The target is interleukin-17C from Gadiformes, the cods and their relatives.

Target sequence: MSIHMFHTQLLVVLLGVSCVAVRANASHCYDEEQLEERAQKELKRLHQHFLDPKPEPAGPAAAPGGRCPVGLYAGLSSQPLHTRSISPWRYVYDTDKDRFPRRISVAECLCGGCITLRPGEDTAAEDFTYLSAAVLQHRLVLKKELCKDGRYRLVPHDQAVAVGCTCATPNY

Starting nanobody, numbered sequentially along the chain: EVQLVESGGGLVQAGGSLRLSCVASGITSKLLEMAWYRQPPGNERDWVATIMNDRTYYADSVKGRFTVSRDNAKNTLYLQMNSLEPEDTATYYCWDVNRDIWGQGTLVTVSS

Co-folded model of the target and the binder:
């Protein structure tokens, strides 16, 4: 960040026009039509383009309606890891029209507790002695902000993204 | 940096109602998974309710009587407690599960 300001000072002294060019890095304002293309270029330059997991299509779903799949647990050996966890999750889209990328895949925990075999029972159940907790990864995204001239700039923001769920005990 | 502060506890007669609040400060992103726990006098802390996205979960002992909710614009978690019983007497704590942060607790005493 300080390097952008340093380059701005140096270029202004040497070239007479570079101050505007250097300030176009993060604070440049664009017409709304330009935002998608400019944001994609900026995210690629910042190495912030990811291969997100896709939400599963309709079909053999992990659980109907996104409910905790205790009843299906015994038959899951061939399923993806996220559906075989005792803190299982699915992927859903998080959509924000003022963010680039507009859509991010996020993990949504399917249970509030964890799937366990209760003492003295033959079947799995949701056990609230434990909890499913989302595991967060922080990503850099770009947010659309209004400039004074009615155009928009792209501002970096740190976004916490759920990437999976883990079974945990409270730390009291 | 991030802090949770509970409020709304007090003394109430059996059959009465209270609404607890948990205000989160220092938050720059939305609350994801939040829970209420309670610690009865002389006992361990027990799970009461969880809110996760648009889903809620309740301990069997409070189902139908308690409702957890939140207002993301205010970064506030609520616990509406109805039909209170003396067995509900406890210090109630809120927990931000993802940040692993607890509030200081608010005392609820239900008299018979």
């Amino acid at each position: 960040m300080s390097i952008h300001m340093f380059h701005t000072q140096l270029l202004v002294v040497l070239l007479g026009v570079s101050c505007v060019a250097v300030r176009a890095n993060a604070s440049h304002c664009y017409d709304e039509e330009q935002l998608e293309e400019r944001a994609q270029k900026e995210l690629k330059r910042l190495h912030q383009h990811f291969l997100d997991p896709k939400p599963e299509p309709a079909g053999p779903a992990a659980a109907p309606g996104g409910r905790c799949p205790v009843g299906l647990y015994a038959g899951l050996s061939s399923q993806p890891l996220h559906t075989r966890s005792i803190s299982p999750w699915r992927y859903v889209y998080d959509t924000d029209k003022d963010r680039f990328p507009r859509r991010i895949s996020v993990a949504e925990c399917l249970c509030g507790g964890c799937i366990t075999l209760r003492p003295g029972e033959d079947t799995a159940a949701e056990d609230f002695t434990y909890l499913s907790a989302a595991v967060l990864q922080h990503r850099l995204v770009l947010k659309k902000e209004l400039c004074k001239d009615g155009r928009y700039r792209l501002v970096p923001h740190d976004q916490a993204v759920a990437v999976g769920c883990t079974c945990a005990t409270p730390n009291y | 940096e991030v802090q949770l502060v509970e409020s709304g506890g007090g003394l109430v007669q059996a059959g009465g109602s209270l609404r607890l609040s948990c205000v989160a400060s220092g938050i720059t992103s939305k609350l994801l998974e939040m829970a209420w726990y309670r610690q009865p006098p002389g006992n361990e802390r027990d799970w009461v309710a969880t809110i996760m996205n648009d889903r809620t979960y309740y301990a069997d002992s409070v189902k139908g009587r308690f409702t957890v909710s939140r207002d993301n614009a205010k970064n506030t978690l609520y616990l509406q407690m109805n039909s209170l019983e003396p067995e509900d007497t406890a210090t109630y704590y809120c927990w931000d599960v993802n940040r692993d942060i607890w509030g200081q607790g608010t005392l609820v005493t239900v008299s018979s």

Every structure and every statement about binding here comes from computational prediction, not from measurement.

## Variant 1: Tyr57Asp/Asp100Glu

In the binder's CDR2, Tyr57 rests against target Gly112 and Phe128, while Asp100 in CDR3 hydrogen-bonds to target Asn171. Carrying Tyr57Asp/Asp100Glu, the binder is predicted to be severely impaired relative to its parent, the starting design. No reliable pose emerges. Trading an aromatic ring for a small carboxylate beside a phenylalanine is a plausible cause, but the two mutations cannot be separated.

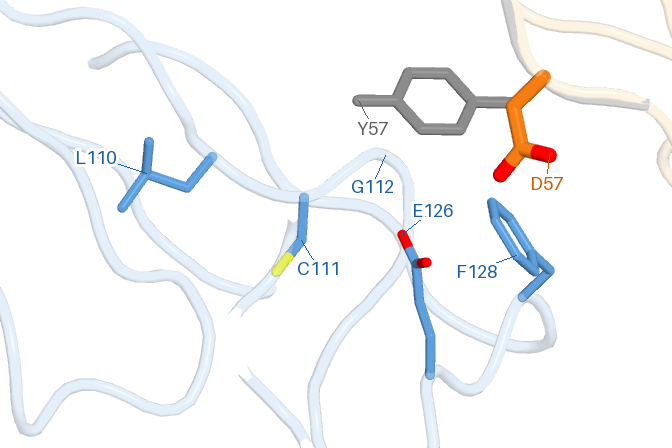
Tyr57Asp, overlaid on the parent's pose near target Gly112 and Phe128, with the old side chain gray, the new one orange and target residues blue. Here and below, any dashes link polar atoms that lie close in one sampled model; the discussion ignores those that don't recur across predictions.

## Variant 2: Leu32Asp

Leu32 in CDR1 makes a hydrophobic contact with target Leu136. What Leu32Asp produces is much weaker predicted binding, with no trustworthy placement on the target. Aspartate is costly to strip of water, and a leucine partner probably offers nothing in return.

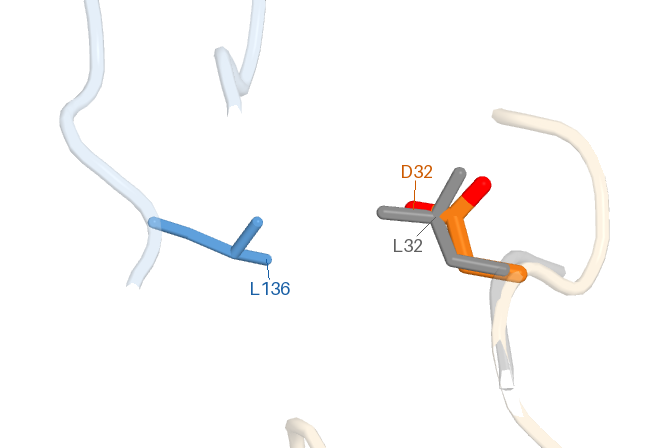
Leu32Asp, overlaid on the parent's pose beside target Leu136.

## Variant 3: Met52Gln/Asn98Tyr

Met52 in CDR2 lies against target Cys109. Asn98 in CDR3 touches target Leu136 and hydrogen-bonds to the backbone of Ala134. The Met52Gln/Asn98Tyr variant is predicted to bind about as well as the parent, which is retained.

Gln52 hydrogen-bonds to the target backbone at Cys111 and Ser132, while Tyr98 keeps the Leu136 contact without the bond to Ala134. The gains and losses may simply cancel.

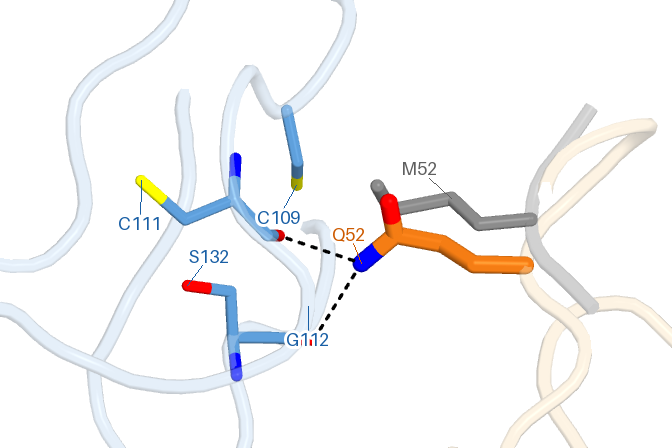
Met52Gln, shown with target Cys109, Cys111, Gly112 and Ser132.

## Variant 4: Glu33Thr/Met52Leu/Asn98Asp

Glu33 in CDR1 only grazes target Gly112 and the stretch from Leu131 to Ala134. Met52 contacts target Cys109, and Asn98 contacts Ala134 and Leu136. With Glu33Thr/Met52Leu/Asn98Asp, the binder is greatly impaired in predicted binding, and its pose is uncertain. One suspect is Asp98, which brings charge toward a leucine and, unlike asparagine, cannot donate a side-chain hydrogen bond.

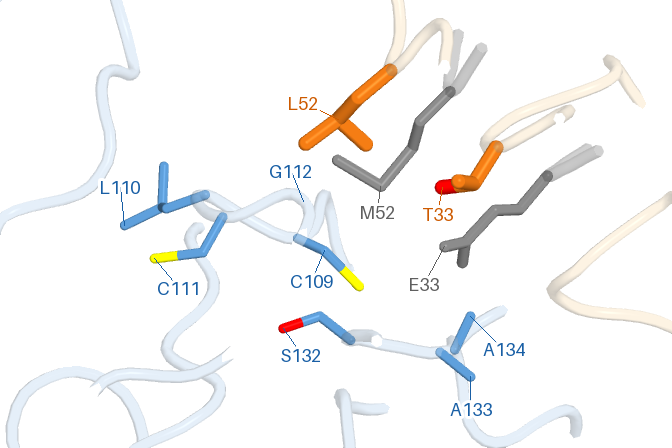
Met52Leu and Glu33Thr, shown with target Cys109 to Gly112 and Ser132 to Ala134.

## Variant 5: Tyr57Ile/Trp95Phe/Asn98Tyr

Trp95 in CDR3 packs against target Leu131 and Pro170. Tyr57 meets target Gly112 and Phe128, and Asn98 meets Ala134 and Leu136. Tyr57Ile/Trp95Phe/Asn98Tyr produces far weaker computed binding and no dependable pose. Since Tyr98 is tolerated in variant 3, suspicion falls on shrinking the two large aromatic residues, though neither change is isolated.

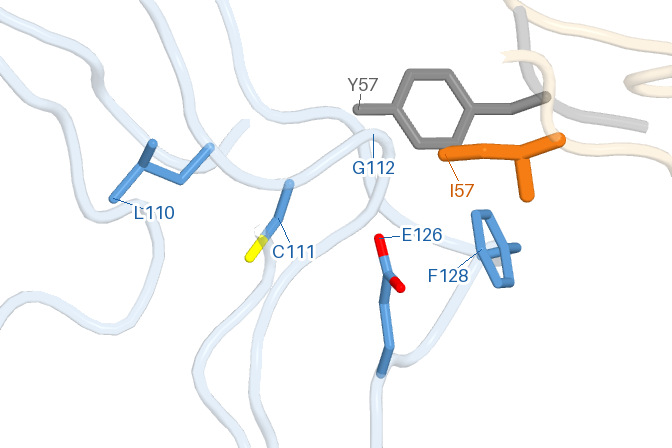
Tyr57Ile, shown with target Leu110 to Gly112, Glu126 and Phe128.

## Variant 6: Tyr57Leu

Here only Tyr57, the binder's contact with target Gly112 and Phe128, is changed. The Tyr57Leu variant is predicted to be a much weaker binder than the parent and cannot be placed with confidence. Hydrophobicity alone is evidently not enough. A flat ring can lie close against a glycine, and branched leucine probably cannot reproduce that fit or tyrosine's reach.

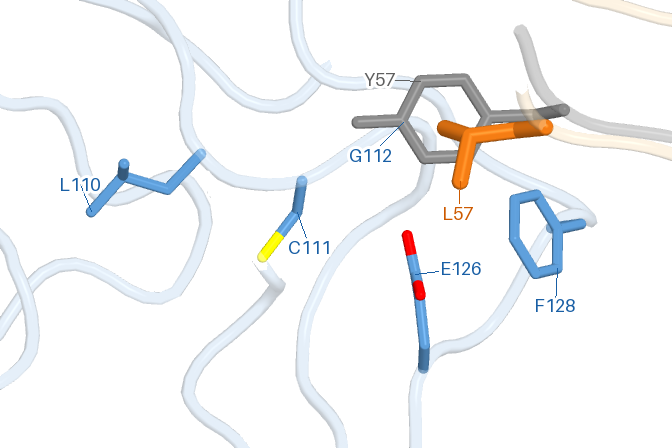
Tyr57Leu, shown with target Leu110 to Gly112, Glu126 and Phe128.

## Variant 7: Glu33Ser/Asn98Asp

Glu33 skims the target strand around Ser132, and Asn98 bonds to the backbone of target Ala134 beside Leu136. Carrying Glu33Ser/Asn98Asp, the binder is impaired in predicted binding, though less drastically than variant 4. No convincing pose is found. Both variants contain Asp98, which suggests that charge is unwelcome there, but both also alter position 33.

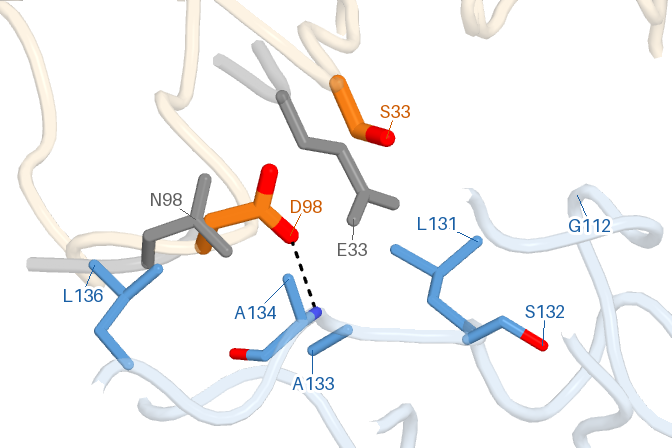
Asn98Asp and Glu33Ser, shown with target Gly112, Leu131 to Ala134, and Leu136.

## Variant 8: Asn98Ser/Asp100Gln

These CDR3 residues both make hydrogen bonds, Asn98 to the backbone of target Ala134 and Asp100 to target Asn171. What Asn98Ser/Asp100Gln produces is a large drop in predicted binding, leaving the pose unresolved. Shortening one side chain and lengthening the other may disturb both contacts at once, but without a reliable structure this is conjecture.

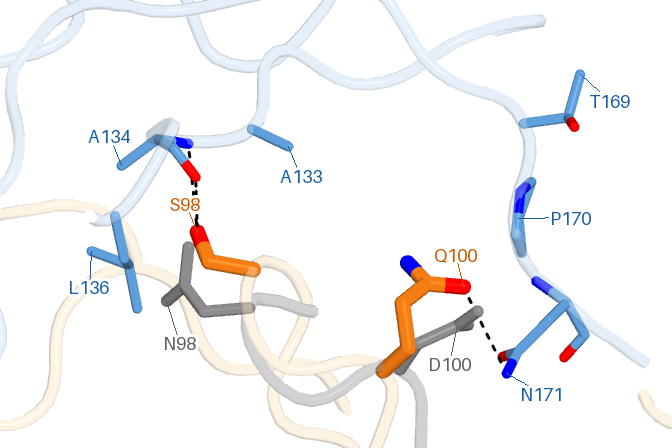
Asn98Ser and Asp100Gln, shown with target Ala134, Leu136, Pro170 and Asn171.

## Variant 9: Glu33Asn/Asn53Tyr/Asp100Asn

Glu33 lies loosely along the target strand around Ser132, Asn53 in CDR2 just brushes target Glu108, and Asp100 bonds to target Asn171. The Glu33Asn/Asn53Tyr/Asp100Asn variant is a stronger predicted binder and becomes the new parent.

Asn33 hydrogen-bonds to the backbone of target Ser132. Tyr53 packs against target Glu108 and Cys109 and bonds to the latter's backbone, while Asn100 has no lasting contact. In the framework, Trp47 gains target Leu131 and Tyr37 loses target Tyr172. Turning two marginal positions into real contacts probably outweighs the lost bond to Asn171, although no single mutation can take the credit.

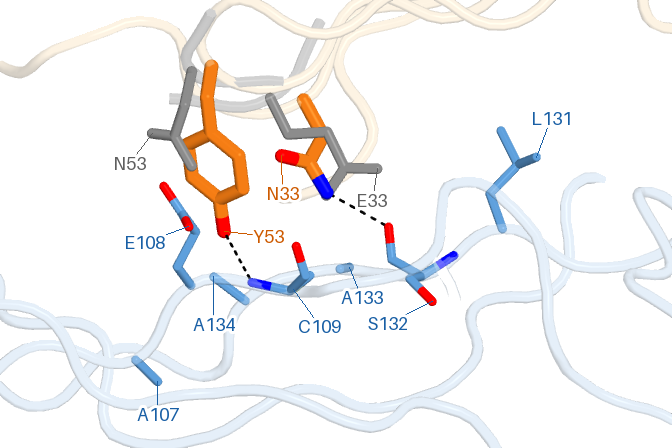
Glu33Asn and Asn53Tyr, shown with target Glu108, Cys109 and Leu131 to Ala134.

## Variant 10: Arg55Leu

Arg55 in CDR2 forms a salt bridge with target Glu108 and hydrogen-bonds to the backbone of Gly66 and Cys109, but also sits near the like-charged target Arg90. With Arg55Leu, the binder is predicted to be severely impaired and has no well-defined pose. Leucine supplies neither the charge nor the hydrogen bonds, which apparently matter more than any repulsion from Arg90.

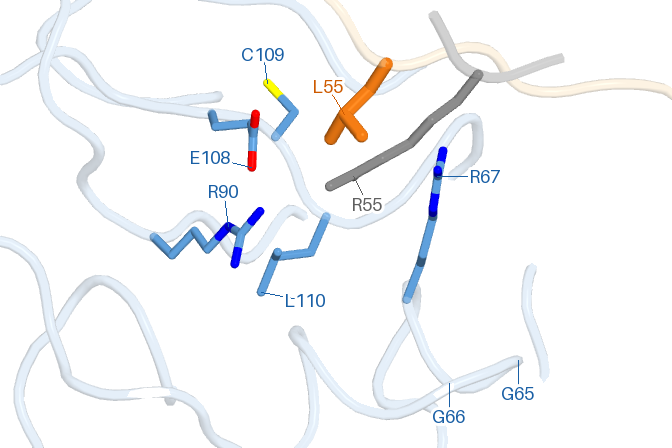
Arg55Leu, shown with target Gly66, Arg90, Glu108 and Cys109.

## Variant 11: Thr50Ser

Thr50 in CDR2 makes only glancing contact with target Leu131. What Thr50Ser produces is tighter predicted binding, and this variant becomes the parent.

Ser50 touches Leu131 just as lightly, but its neighbors rearrange. Binder Asn33 moves its backbone hydrogen bond from target Ser132 to Ala134, Trp47 gains target Gly112, and Met52 exchanges target Cys109 for Leu131. Tyr53 leaves target Glu108 for a largely hydrophobic patch around Leu136 and Val161. Removing one methyl group may give these surrounding residues room to settle.

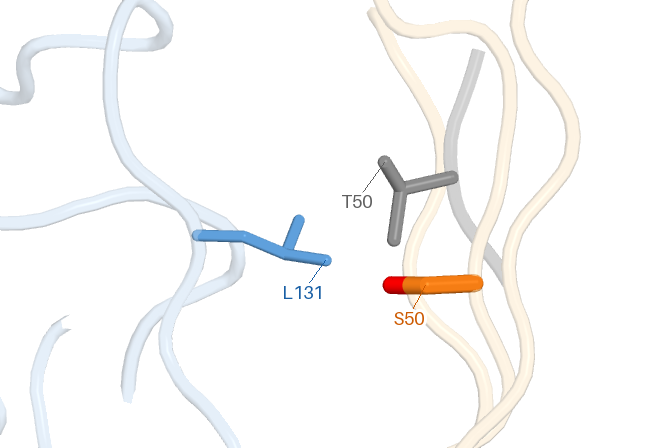
Thr50Ser, shown beside target Leu131.

## Variant 12: Leu32Ile

Leu32 still packs against target Leu136. The Leu32Ile variant is essentially no different from the parent in predicted binding and is not carried forward. Ile32 keeps the same contact. Taken with Leu32Asp, this suggests that the position needs hydrophobic character more than a particular branching pattern.

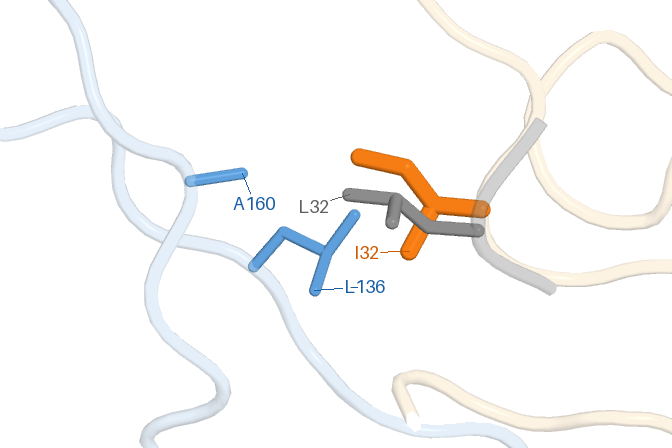
Leu32Ile, shown with target Leu136 and Ala160.

## Variant 13: Ser50Leu/Tyr53Lys

Ser50 sits at the edge of target Leu131. Tyr53 covers target Val106, Leu136, Ala160, Val161 and Ala162, and hydrogen-bonds to the Ala160 backbone. Carrying Ser50Leu/Tyr53Lys, the binder is greatly impaired in modelled binding.

The pose shifts, with Leu50 against target Gly112 and Leu131, and Lys53 in a salt bridge with target Glu108. Binder Asn33, Trp47 and Met52 lose the contacts gained with Thr50Ser. A new salt bridge seems poor compensation for leaving the hydrophobic patch, and bulk at position 50 may add to the cost.

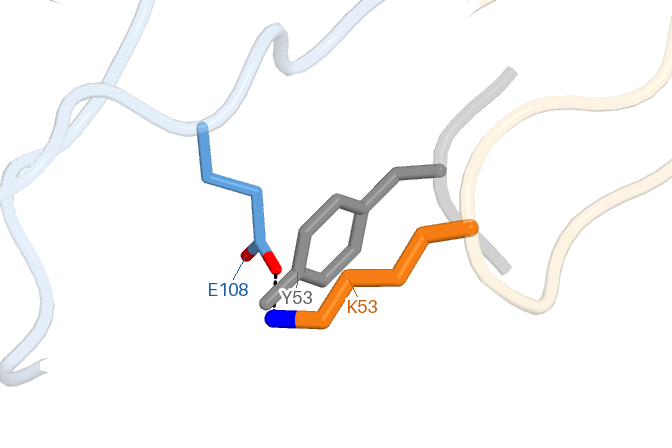
Tyr53Lys beside target Glu108, with the parent overlaid on the variant's pose.

## Variant 14: Tyr53Asn/Arg55Phe/Val97Phe

Tyr53 occupies the hydrophobic patch, and Arg55 engages target Glu108 and Gly66. Val97 in CDR3 lightly touches target Leu131, Ala133 and Ala168. Tyr53Asn/Arg55Phe/Val97Phe produces far weaker predicted binding, with no credible pose. Losing the arginine may be sufficient, judging by Arg55Leu, and the tyrosine's packing goes too, so little can be concluded about Phe97.

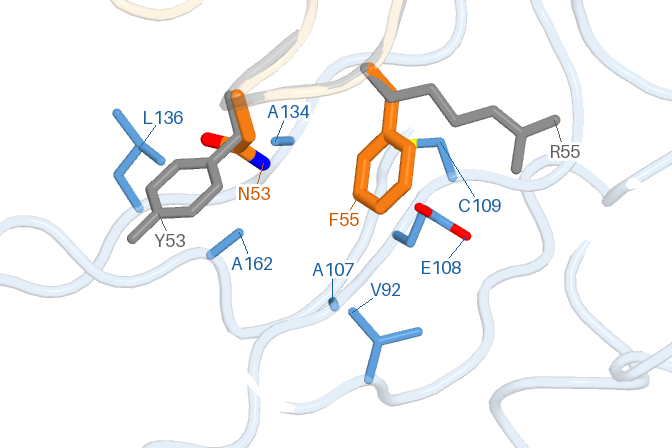
Tyr53Asn and Arg55Phe, overlaid on the parent's pose near target Glu108, Cys109, Leu136 and Ala162.

## Variant 15: Tyr53Gln/Asn98Gly

Tyr53 spans the patch around target Val161, whereas Asn98 by now only grazes target Leu136. The Tyr53Gln/Asn98Gly variant is a much weaker predicted binder than the parent.

In a shifted pose, Gln53 hydrogen-bonds to the target backbone at Ala107 and Cys109 and touches Ala134, while Gly98 makes no steady contact. Binder Tyr57 gains target Phe128 but loses a bond to the Cys109 backbone, and Trp47 and Met52 lose packing. New polar contacts again seem unable to replace the ring, though glycine may also loosen CDR3.

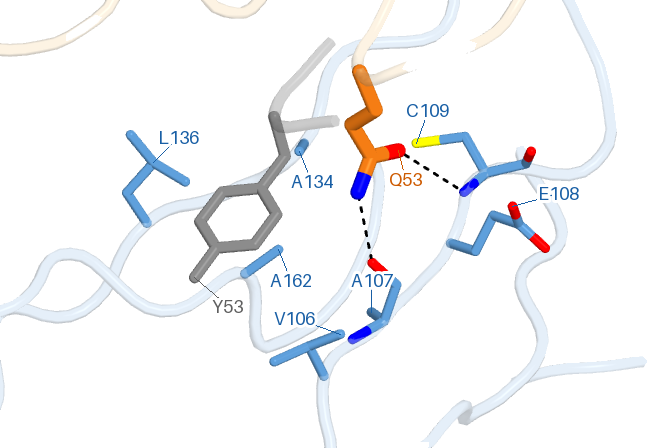
Tyr53Gln, shown with target Ala107, Cys109, Ala134 and Leu136.

## Variant 16: Met52Ile/Asp54Tyr

Met52 packs against target Leu131 and Ala133, and its CDR2 neighbor Asp54 has no persistent target contact. Carrying Met52Ile/Asp54Tyr, the binder is improved in predicted binding and becomes the parent.

Ile52 lies against target Ala133 and Ala134, and binder Asn33 adds packing on Ala134. Tyr54 also stays out of steady contact. The less flexible isoleucine may suit this flat run of alanines, but an indirect effect of replacing Asp54 cannot be excluded.

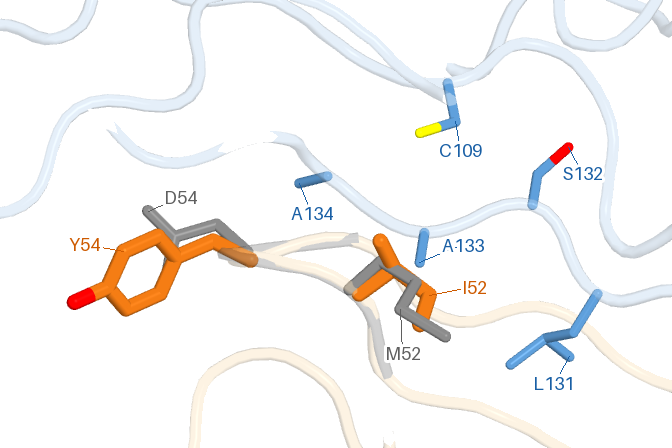
Met52Ile and Asp54Tyr, shown with target Cys109 and Leu131 to Ala134.

## Variant 17: Asn33Val/Tyr53Arg/Tyr57Asn

Asn33 bonds to the backbone of target Ala134, and Tyr53 covers the hydrophobic patch. Tyr57 now lies over target Cys109, Cys111 and Gly112, bonding to the Cys109 backbone. What Asn33Val/Tyr53Arg/Tyr57Asn produces is much weaker computed binding and no reliable pose. Valine cannot make the side-chain hydrogen bond, and both rings are gone, so any of the three changes could contribute.

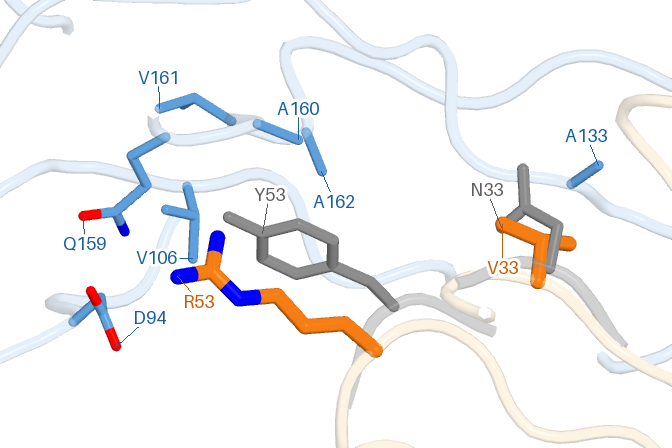
Tyr53Arg and Asn33Val, overlaid on the parent's pose near target Val106, Ala133 and Gln159 to Ala162.

## Variant 18: Tyr57Gly

This mutation removes the side chain with which Tyr57 contacts target Cys109, Cys111 and Gly112. The Tyr57Gly variant is predicted to be a far weaker binder than the parent. The pose shifts, leaving Gly57 just within reach of target His47, and binder Arg55 loses its salt bridge with target Glu108. The tyrosine therefore seems to help position the whole loop.

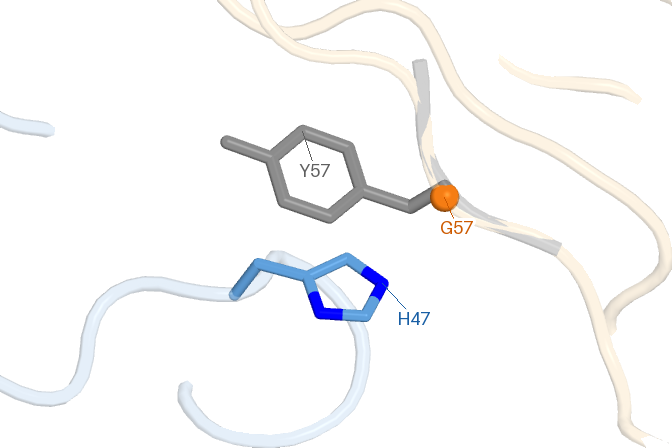
Tyr57Gly near target His47, with the parent overlaid on the variant's pose.

## The resulting design

The best design is variant 16, which carries Glu33Asn/Thr50Ser/Met52Ile/Asn53Tyr/Asp54Tyr/Asp100Asn relative to the start. Its predicted binding is far better than the starting nanobody's, and its interface is modelled with confidence.

Final sequence: EVQLVESGGGLVQAGGSLRLSCVASGITSKLLNMAWYRQPPGNERDWVASIIYYRTYYADSVKGRFTVSRDNAKNTLYLQMNSLEPEDTATYYCWDVNRNIWGQGTLVTVSS

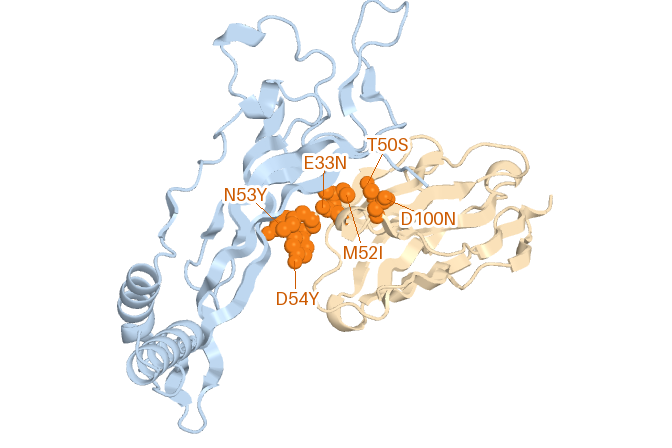
The final complex, with the target pale blue, the binder pale orange and side chains that differ from the start as orange spheres.

The predictions favor a binder anchored by CDR2. Tyr53 covers the hydrophobic patch of target Val106, Leu136 and Ala160 to Ala162. Arg55 pairs with target Glu108 and bonds to nearby backbone, and Tyr57 lies across target Cys109, Cys111 and Gly112. Every variant that replaces one of these three fares much worse in prediction, with single mutations confirming this at positions 55 and 57.

Along the target strand from Leu131 to Leu136, the models favor compact side chains: a small serine at binder position 50, isoleucine at 52, a backbone-bonding asparagine at 33, and leucine or isoleucine at 32. Of these, the choices at 33 and 52 are never tested alone. Binder Tyr37, Arg45, Trp47, Trp95 and Trp102 complete the interface against target Phe128, Leu131 and Thr169 to Tyr172, though their individual importance is not established.

The predictions argue against negative charge beside target Leu136, against removing the arginine that meets Glu108, and against trading broad aromatic packing for an extra salt bridge or hydrogen bond.